# Reshaping a nanobody against an acyl carrier protein

The target was an acyl carrier protein from Bacillaceae, possibly a single domain of it.

Target sequence: MDKTDLRDKVIEKVNEVLYEKVSREDSTNLLKRGLDSISFIRIIVLLEDELEIEIEDDDILLENFNSVDTICNLISKYIVDE

Starting nanobody (VHH): QVQLQESGGGLVQAGGSLRLSCAASGNTYDLGAMGWYRQAPGKEREFVAAISYRGQTKYADSVKGRFTISRDNAKNTVYLQMNSLKPEDTAVYYCASNFREYWGQGTQVTVSS

This is the structural model for those sequences.
């Protein structure tokens, strides 16, 4: 899996949860699109399941989920790729 | 831009041990998973071991129980402890980072019978 594939998967899971959708070109300000303390946990669960990772509690901060790129940077800490 | 530098390779008798190091420098702020790959003459490069920033590990079946990957995030360095070495482990060992975007130049490991 490369970085583009990761980014597309993150967009997909964000769009499963948030009413106001993101795109490859417009993927910032998730708080403005309805991200809150409940929906960001839903995004975490979807990403953990899709990517087969377990995100540590100290990374589970709403501020880390305000854009697709910041989510990708966070997820990169947990991906072990062959 | 990240630069990776391997060290610790050499010649060792079968049954012996070596410890490889891979130091990362440059823009290491977003340094993620790091891993080891190897290439023997006439063969394709193959996965050996990888470790996530958080310490989750994966190993190729051929090295499980003999090799241990670890990392020191304060030093931006990953290690491969290679025990019970076999002639079949002879290869150039490469360090890679960030979805294999960055590669080191490799270090030779030669295991004599």
């Amino acid at each position: 899996m490369d970085k583009t594939d990761l980014r597309d998967k993150v967009i997909e899971k964000v769009n499963e949860v948030l009413y106001e959708k993101v795109s490859r070109e417009d993927s910032t300000n998730l708080l403005k699109r309805g991200l809150d303390s409940i929906s960001f946990i839903r995004i975490i669960v979807l990403l953990e399941d899709e990517l087969e990772i377990e995100i540590e509690d100290d990374d589970i901060l709403l501020e880390n989920f305000n854009s697709v790129d910041t989510i990708c940077n966070l997820i990169s800490k947990y991906i072990v790729d062959e | 831009q990240v630069q990776l530098q391997e060290s610790g390779g050499g010649l060792v008798q079968a049954g012996g041990s070596l410890r490889l190091s891979c130091a990362a420098s440059g823009n290491t702020y977003d340094l993620g998973a790091m891993g080891w790959y190897r290439q023997a003459p006439g063969k394709e490069r193959e996965f050996v071991a990888a470790i996530s920033y958080r310490g989750q590990t994966k190993y190729a079946d051929s090295v499980k129980g003999r090799f241990t990957i670890s990392r020191d995030n304060a030093k931006n360095t990953v290690y491969l402890q290679m025990n019970s070495l076999k002639p079949e482990d002879t290869a150039v060992y490469y360090c890679a980072s960030n979805f294999r975007e960055y590669w080191g130049q490799g270090t030779q490991v030669t295991v004599s019978s």

Residues are numbered sequentially along each chain, not by an antibody scheme. Every structure and outcome here reflects a prediction model's view of the interface, and none was measured in a lab.

The nanobody sat against the target's last helix and C-terminal tail. Its CDR2 lay along target Lys77, Tyr78 and Val80, framework Tyr37 and Phe47 met the acidic end of the tail, and CDR3 reached the N-terminal region. Each mutant carried one or two swaps in the nanobody and was compared with the reference, the best design up to that point.

## 1. Ala50Asn and Ile51Pro

In CDR2, Ala50 grazed target Val80 and Asp81, and Ile51 grazed Val80. Model output for the pair indicated impaired binding. The mutant could not be placed reliably, so the starting design stayed. Proline may have distorted the strand leading into CDR2, though asparagine could also have been responsible.

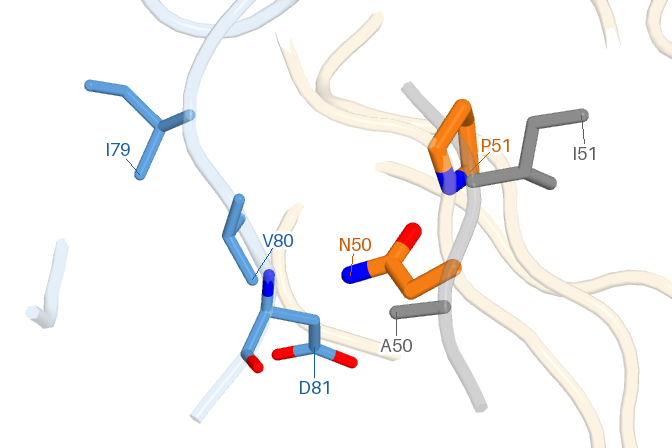
Ala50Asn and Ile51Pro near target Ile79, Val80 and Asp81, with old side chains gray, new ones orange and target residues blue. Throughout, dashed lines are the polar contacts of just the one model drawn; only those that persist from model to model count as bonds in the text.

## 2. Gly32Tyr and Gln56Lys

Gly32 in CDR1 only brushed target Ser76, while Gln56 in CDR2 brushed target Glu54, Tyr78 and Val80. Against the reference, predicted binding was stronger, and both swaps were kept. Tyr32 packed on target Ser76 and Lys77, and Lys56 on Val80. Each plausibly turned a glancing contact into real packing, but their contributions could not be separated.

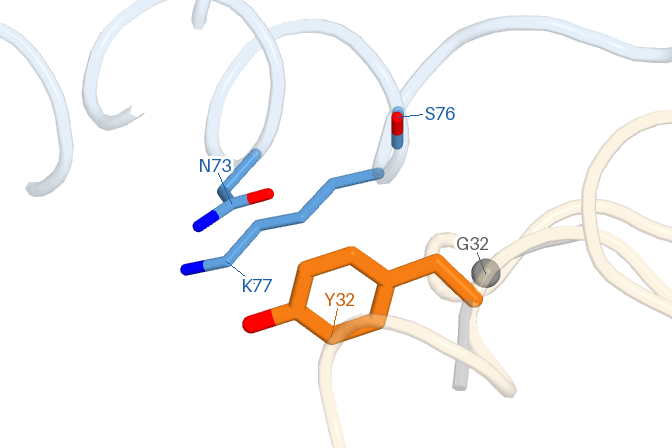
Gly32Tyr beside target Asn73, Ser76 and Lys77.

## 3. Ser52Tyr and Arg100Lys

Ser52 in CDR2 rested on target Tyr78. Arg100 in CDR3 formed a salt bridge with target Asp81 and hydrogen-bonded to the backbone of Glu82. In short, the prediction was far worse, and no dependable pose emerged. Tyrosine may have been too bulky, or lysine may have failed to replace arginine's broader hydrogen bonding.

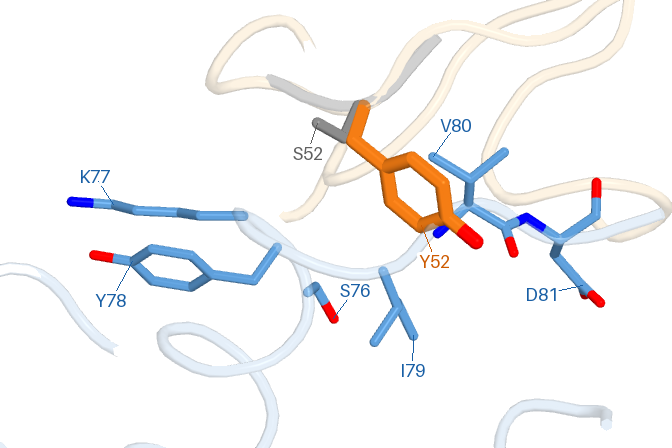
Ser52Tyr, overlaid on the reference pose, with target Ser76 through Asp81.

## 4. Phe99Pro and Arg100Thr

Phe99 in CDR3 packed on target Met1, Asp2, Lys3, Leu6 and Ile79, next to Arg100 and its bridge to target Asp81. Predicted affinity diminished. Pro99 just reached Asp81, Thr100 held no lasting contact, and Tyr37 lost its hydrogen bond to the Asp81 backbone. Asn98 gained such a bond, apparently too little to replace both an aromatic ring and a charge pair.

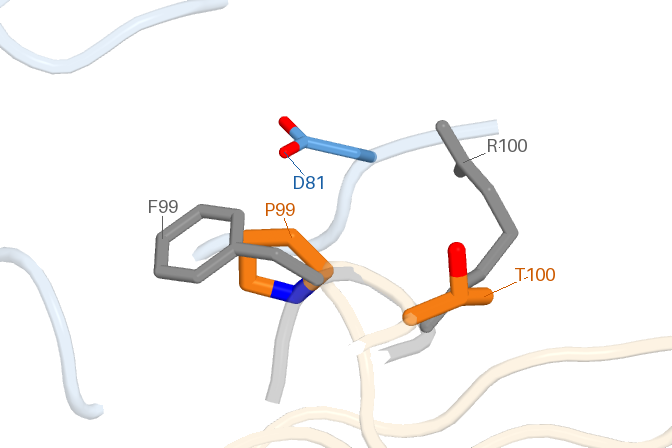
Phe99Pro and Arg100Thr near target Asp81, with the old binder overlaid on the new pose.

## 5. Ser52Lys

This mutant changed only Ser52, the small residue against target Tyr78. The computed effect on binding was strongly unfavorable. The model found no convincing arrangement, suggesting that a long, charged side chain could not be accommodated so close to the target.

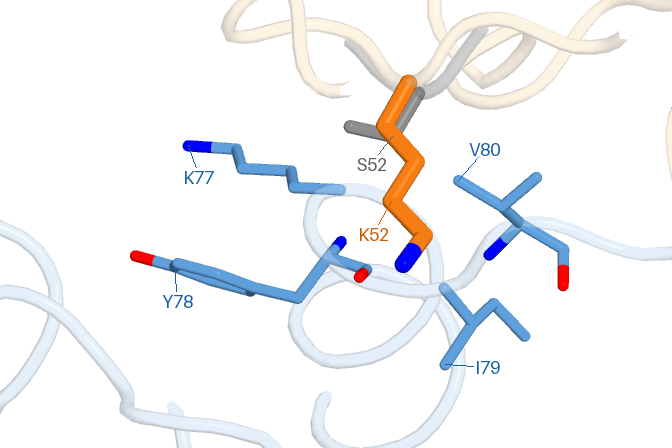
Ser52Lys, overlaid on the reference pose, with target Lys77 through Val80.

## 6. Phe99His

Phe99 lay between the target's N-terminal residues and its Ile79. The model reported impaired binding. His99 packed on target Lys3 and hydrogen-bonded to Asp81, but no longer packed on Leu6 or Ile79. Tyr37 and Arg100 also lost their bonds to Asp81. A smaller, polar ring probably suited this partly hydrophobic patch poorly.

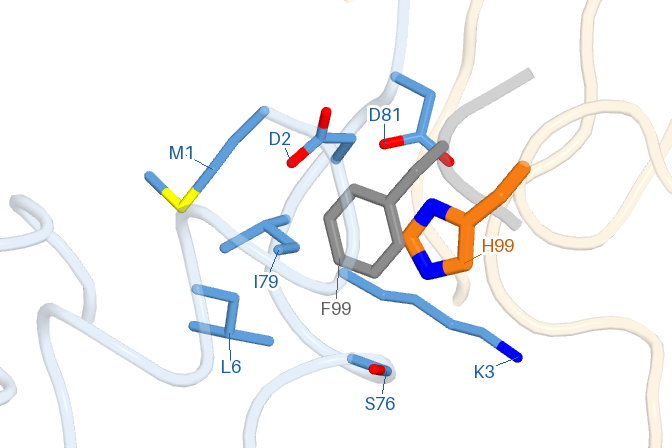
Phe99His among target Met1, Asp2, Lys3, Leu6, Ser76, Ile79 and Asp81.

## 7. Tyr32Gly and Lys58Arg

Tyr32 covered target Ser76 and Lys77. Lys58 in CDR2 packed on target Val80 and formed a salt bridge with Glu82. Next to the reference, this mutant was predicted to bind much more weakly. Its placement was too uncertain to interpret. Arginine preserved the charge, but its larger head group or the missing tyrosine could have unsettled the fit.

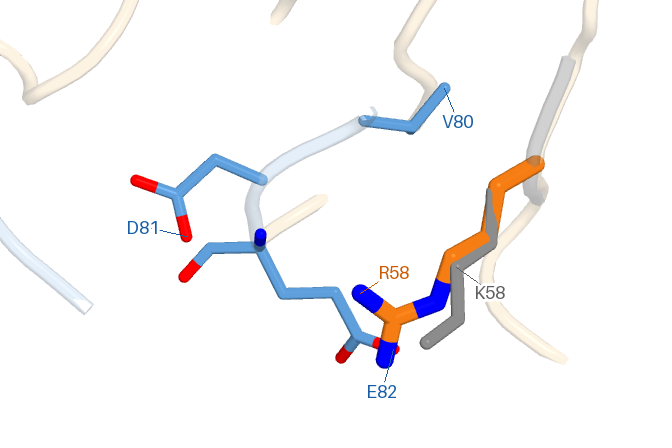
Lys58Arg, overlaid on the reference pose, with target Val80, Asp81 and Glu82.

## 8. Arg54Val

Arg54 in CDR2 formed salt bridges with target Asp58 and Asp59 and packed on Glu56, Lys77 and Tyr78, although Lys77 shared its positive charge. In a word, the prediction was better, and this mutant became the reference.

Val54 kept a backbone hydrogen bond with target Lys77 and packed on Tyr78. Phe99 gained target Ser76 and Asp81 while leaving Met1. Exposed salt bridges often contribute little, so relieving the repulsion may have outweighed their loss.

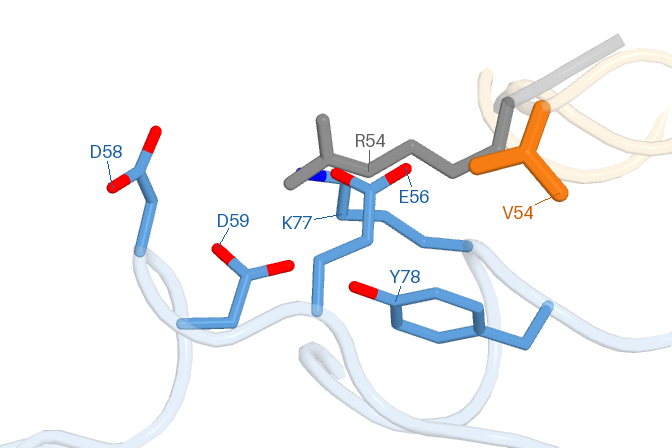
Arg54Val with target Glu56, Asp58, Asp59, Lys77 and Tyr78.

## 9. Tyr29Lys

Tyr29 in CDR1 leaned on target Asn73. Modelled affinity fell below that of the reference, which was retained. Lys29 made no persistent contact, Lys56 left target Val80, and Phe99 left Ser76. In this design, losing the contact with Asn73 may have let the whole nanobody shift.

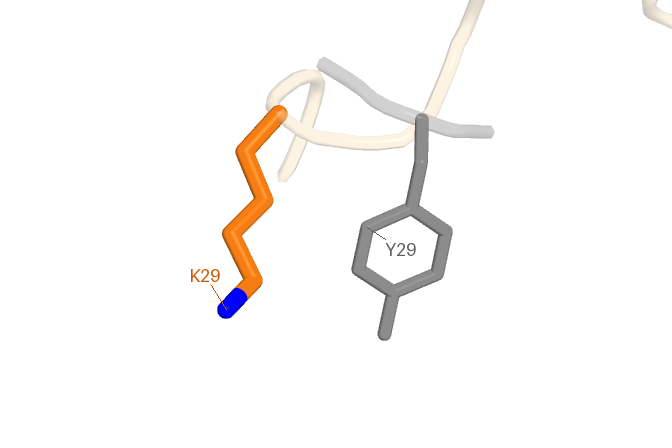
Tyr29Lys, with the old binder overlaid on the new pose and no target residue near enough to draw.

## 10. Ala33Pro and Ser52Ala

Ala33 in CDR1 skimmed target Ser76 and Asp81, and Ser52 now only skimmed target Lys77 through Val80. The predicted effect on binding was favorable, so both swaps were carried forward.

Ala52 packed on target Tyr78 and Val80, while Pro33 stayed in light contact. Asn98 gained a hydrogen bond to target Lys3, and Arg100 lost one to Glu82. Alanine's methyl group may have suited its nonpolar neighbors, and proline may have stiffened CDR1, but neither was tested alone.

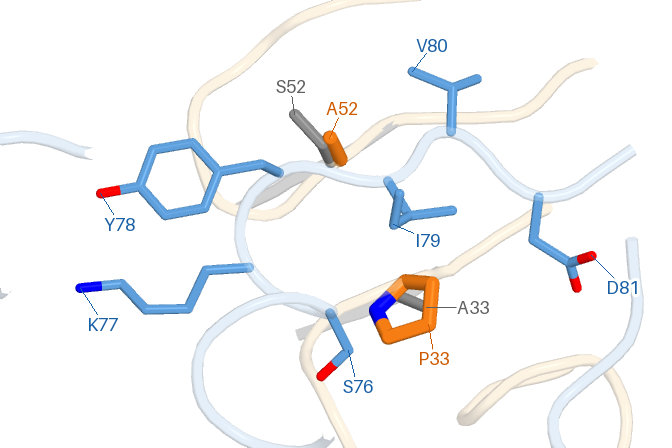
Ser52Ala and Ala33Pro along target Ser76 through Asp81.

## 11. Ala52Trp and Thr57Met

Ala52 nestled against target Tyr78 and Val80, and Thr57 in CDR2 was just within reach of Val80. Model output showed severely impaired binding, with no trustworthy pose. Crowding by tryptophan would agree with the result for lysine at 52, although methionine's part remained unknown.

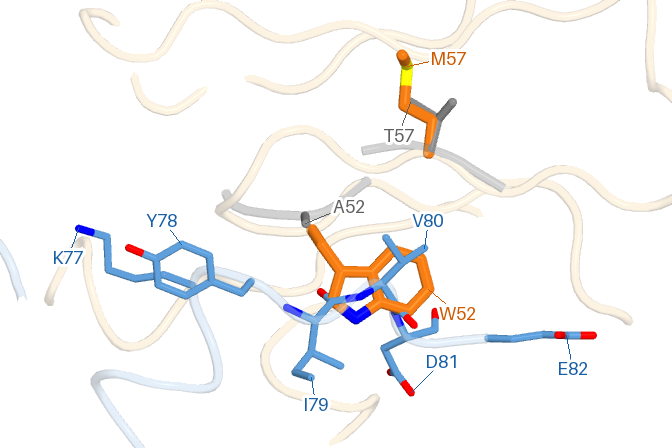
Ala52Trp and Thr57Met, overlaid on the reference pose, with target Lys77 through Glu82.

## 12. Tyr32Gly and Pro33Asn

Tyr32 by now spanned target Asn73, Ser76 and Lys77, while Pro33 lightly met Ser76, Ile79 and Asp81. Relative to the reference, computed binding was far weaker. Asn33 hydrogen-bonded to the target's Ile79 backbone and packed on Asp81, but Gly32 held nothing steadily, and Asn98 lost its bond to target Lys3. Less packing and a floppier loop were plausible causes.

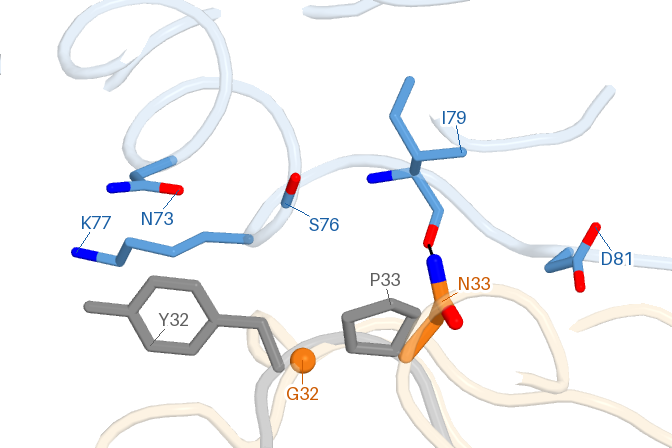
Pro33Asn and Tyr32Gly near target Asn73, Ser76, Lys77, Ile79 and Asp81.

## 13. Tyr29Ile and Ala50Arg

Tyr29 lay on target Asn73, and Ala50 sat at the edge of target Val80 and Asp81. Summed up briefly, the prediction was much worse.

Ile29 still packed on Asn73. Arg50 bonded to the target's Val80 backbone and formed a salt bridge with Glu82. Around it, contacts were reshuffled: Lys58 traded Glu82 for Asp81, Phe47 left Glu82, and Tyr37 lost the Asp81 backbone. Arginine may have pushed the tail from its seat, so new charge pairs did not mean a better fit.

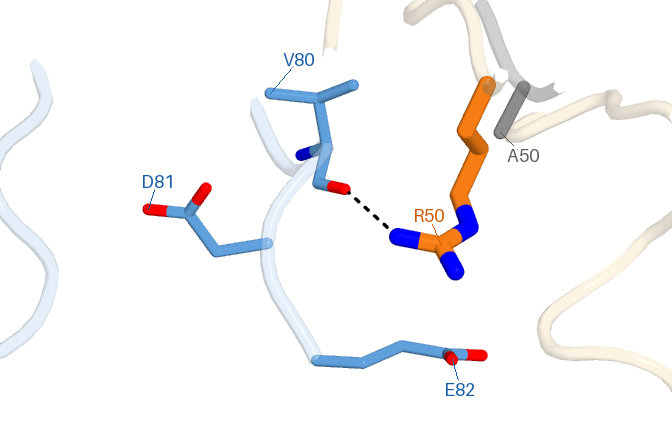
Ala50Arg beside target Val80, Asp81 and Glu82.

## 14. Tyr32Ser and Val54Pro

Tyr32 lay across the target's last helix, and Val54 packed on target Lys77 and Tyr78, sharing a backbone hydrogen bond with Lys77. Expected affinity declined despite some new CDR2 contacts. Ser32 kept target Ser76 and Lys77 but lost Asn73, and Pro54 merely grazed target Glu56. Proline has no backbone NH to donate, which probably cost the bond to Lys77, though either swap could have hurt.

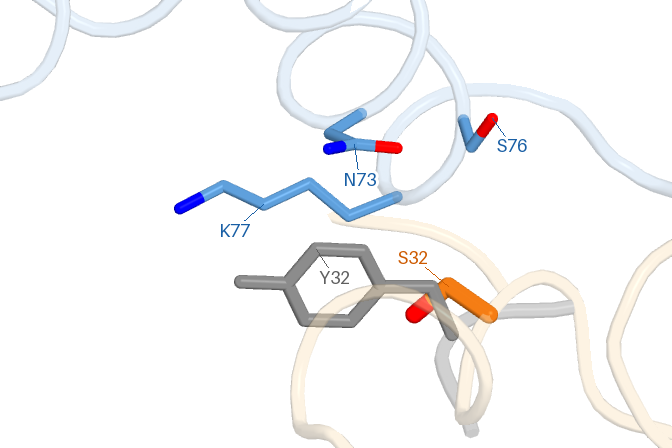
Tyr32Ser facing target Asn73, Ser76 and Lys77.

## 15. Tyr32Gly and Pro33Ile

These swaps replaced the ring on target Asn73, Ser76 and Lys77 and the proline near target Ile79. The modelled effect on binding was very unfavorable. Ile33 packed on target Val80 and Asp81, but Gly32 only brushed Ser76. Tyr29 left Asn73, and Tyr37 moved its backbone bond from Asp81 to Glu82. Extra packing on the tail apparently could not offset a looser hold on the helix.

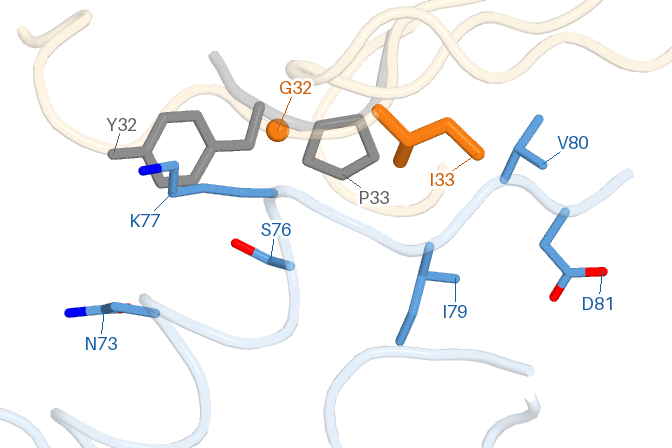
Pro33Ile and Tyr32Gly with target Asn73, Ser76, Lys77 and Ile79 through Asp81.

## 16. Tyr29Lys

Tyr29 still touched target Asn73, and the swap from mutant 9 was repeated in a reference now carrying Pro33 and Ala52. The model indicated essentially unaltered binding, so tyrosine stayed. This time Lys29 packed on Asn73, suggesting that the cost of a swap depended on the surrounding design.

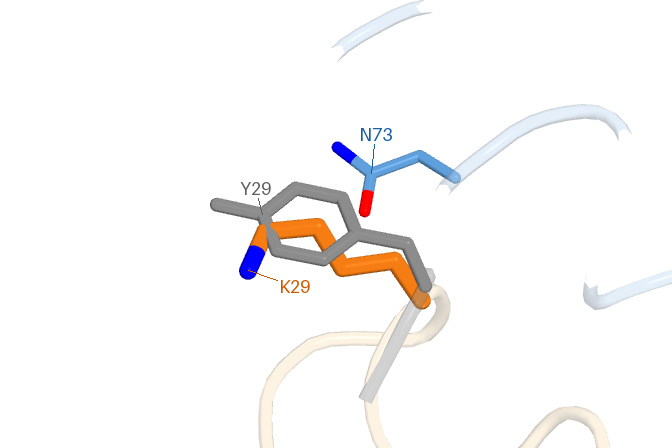
Tyr29Lys next to target Asn73.

## 17. Ala50Met and Asn98Lys

Ala50 made slight contact with target Val80 and Asp81, and Asn98 in CDR3 hydrogen-bonded to target Lys3. Predicted binding was far weaker than the reference's. Met50 packed on Val80 and Asp81, but Lys98 put a positive charge beside Lys3. Tyr29, Tyr32 and Tyr37 all lost contacts. Repulsion, crowding of the tail or both could explain the drop.

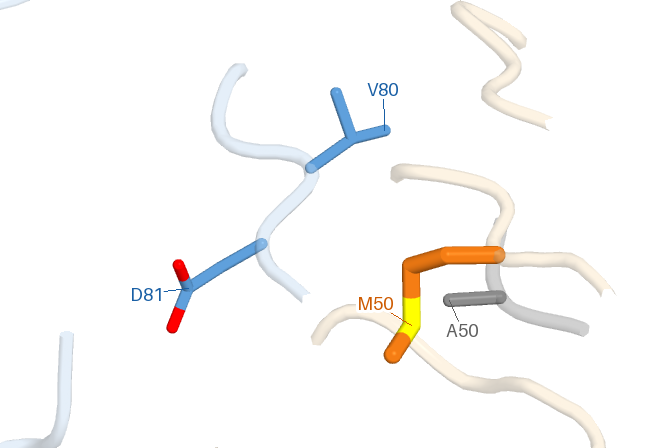
Ala50Met against target Val80 and Asp81.

## 18. Ala52Leu

Ala52, against target Tyr78 and Val80, was changed on its own. Put simply, the prediction was far worse, and the mutant found no credible pose. Leucine is nonpolar like alanine, so size was the likeliest problem, as it may have been for tyrosine, lysine and tryptophan here.

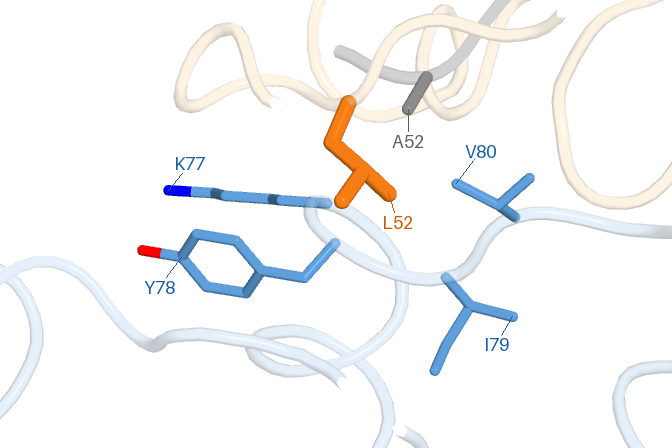
Ala52Leu, overlaid on the reference pose, with target Lys77 through Val80.

## What this target wants from a binder

The best design was mutant 10, which carried Gly32Tyr, Ala33Pro, Ser52Ala, Arg54Val and Gln56Lys. It was predicted to bind far better than the start, with a confidently modelled interface.

Final nanobody: QVQLQESGGGLVQAGGSLRLSCAASGNTYDLYPMGWYRQAPGKEREFVAAIAYVGKTKYADSVKGRFTISRDNAKNTVYLQMNSLKPEDTAVYYCASNFREYWGQGTQVTVSS

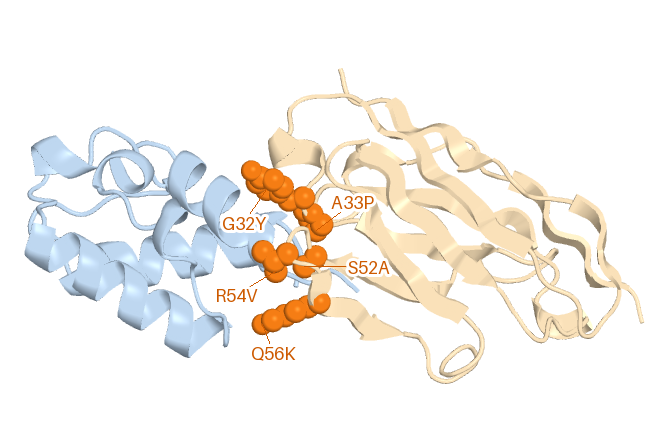
The final complex, with the target pale blue, the binder pale orange and side chains that differ from the start shown as orange spheres.

Along the target's last helix, the predictions favored Tyr32 across Asn73, Ser76 and Lys77, with Pro33 beside it, though neither was isolated. In CDR2 they favored a very small residue at 52 against target Tyr78 and Val80, and a compact, uncharged one at 54 that preserved the backbone bond to Lys77.

Near the target's N-terminus, the preferred design set hydrophobic Phe99 on Leu6 and Ile79 and neutral, polar Asn98 against Lys3. It held the tail with Lys56 on Val80, Tyr37 and Phe47 on Glu82, and salt bridges from Lys58 to Glu82 and Arg100 to Asp81.

The predictions argued most clearly against bulk at 52 and against histidine at 99. On the evidence of paired swaps, they also disfavored larger residues at 50, glycine at 32, proline at 51 or 54, and a positive charge at 98.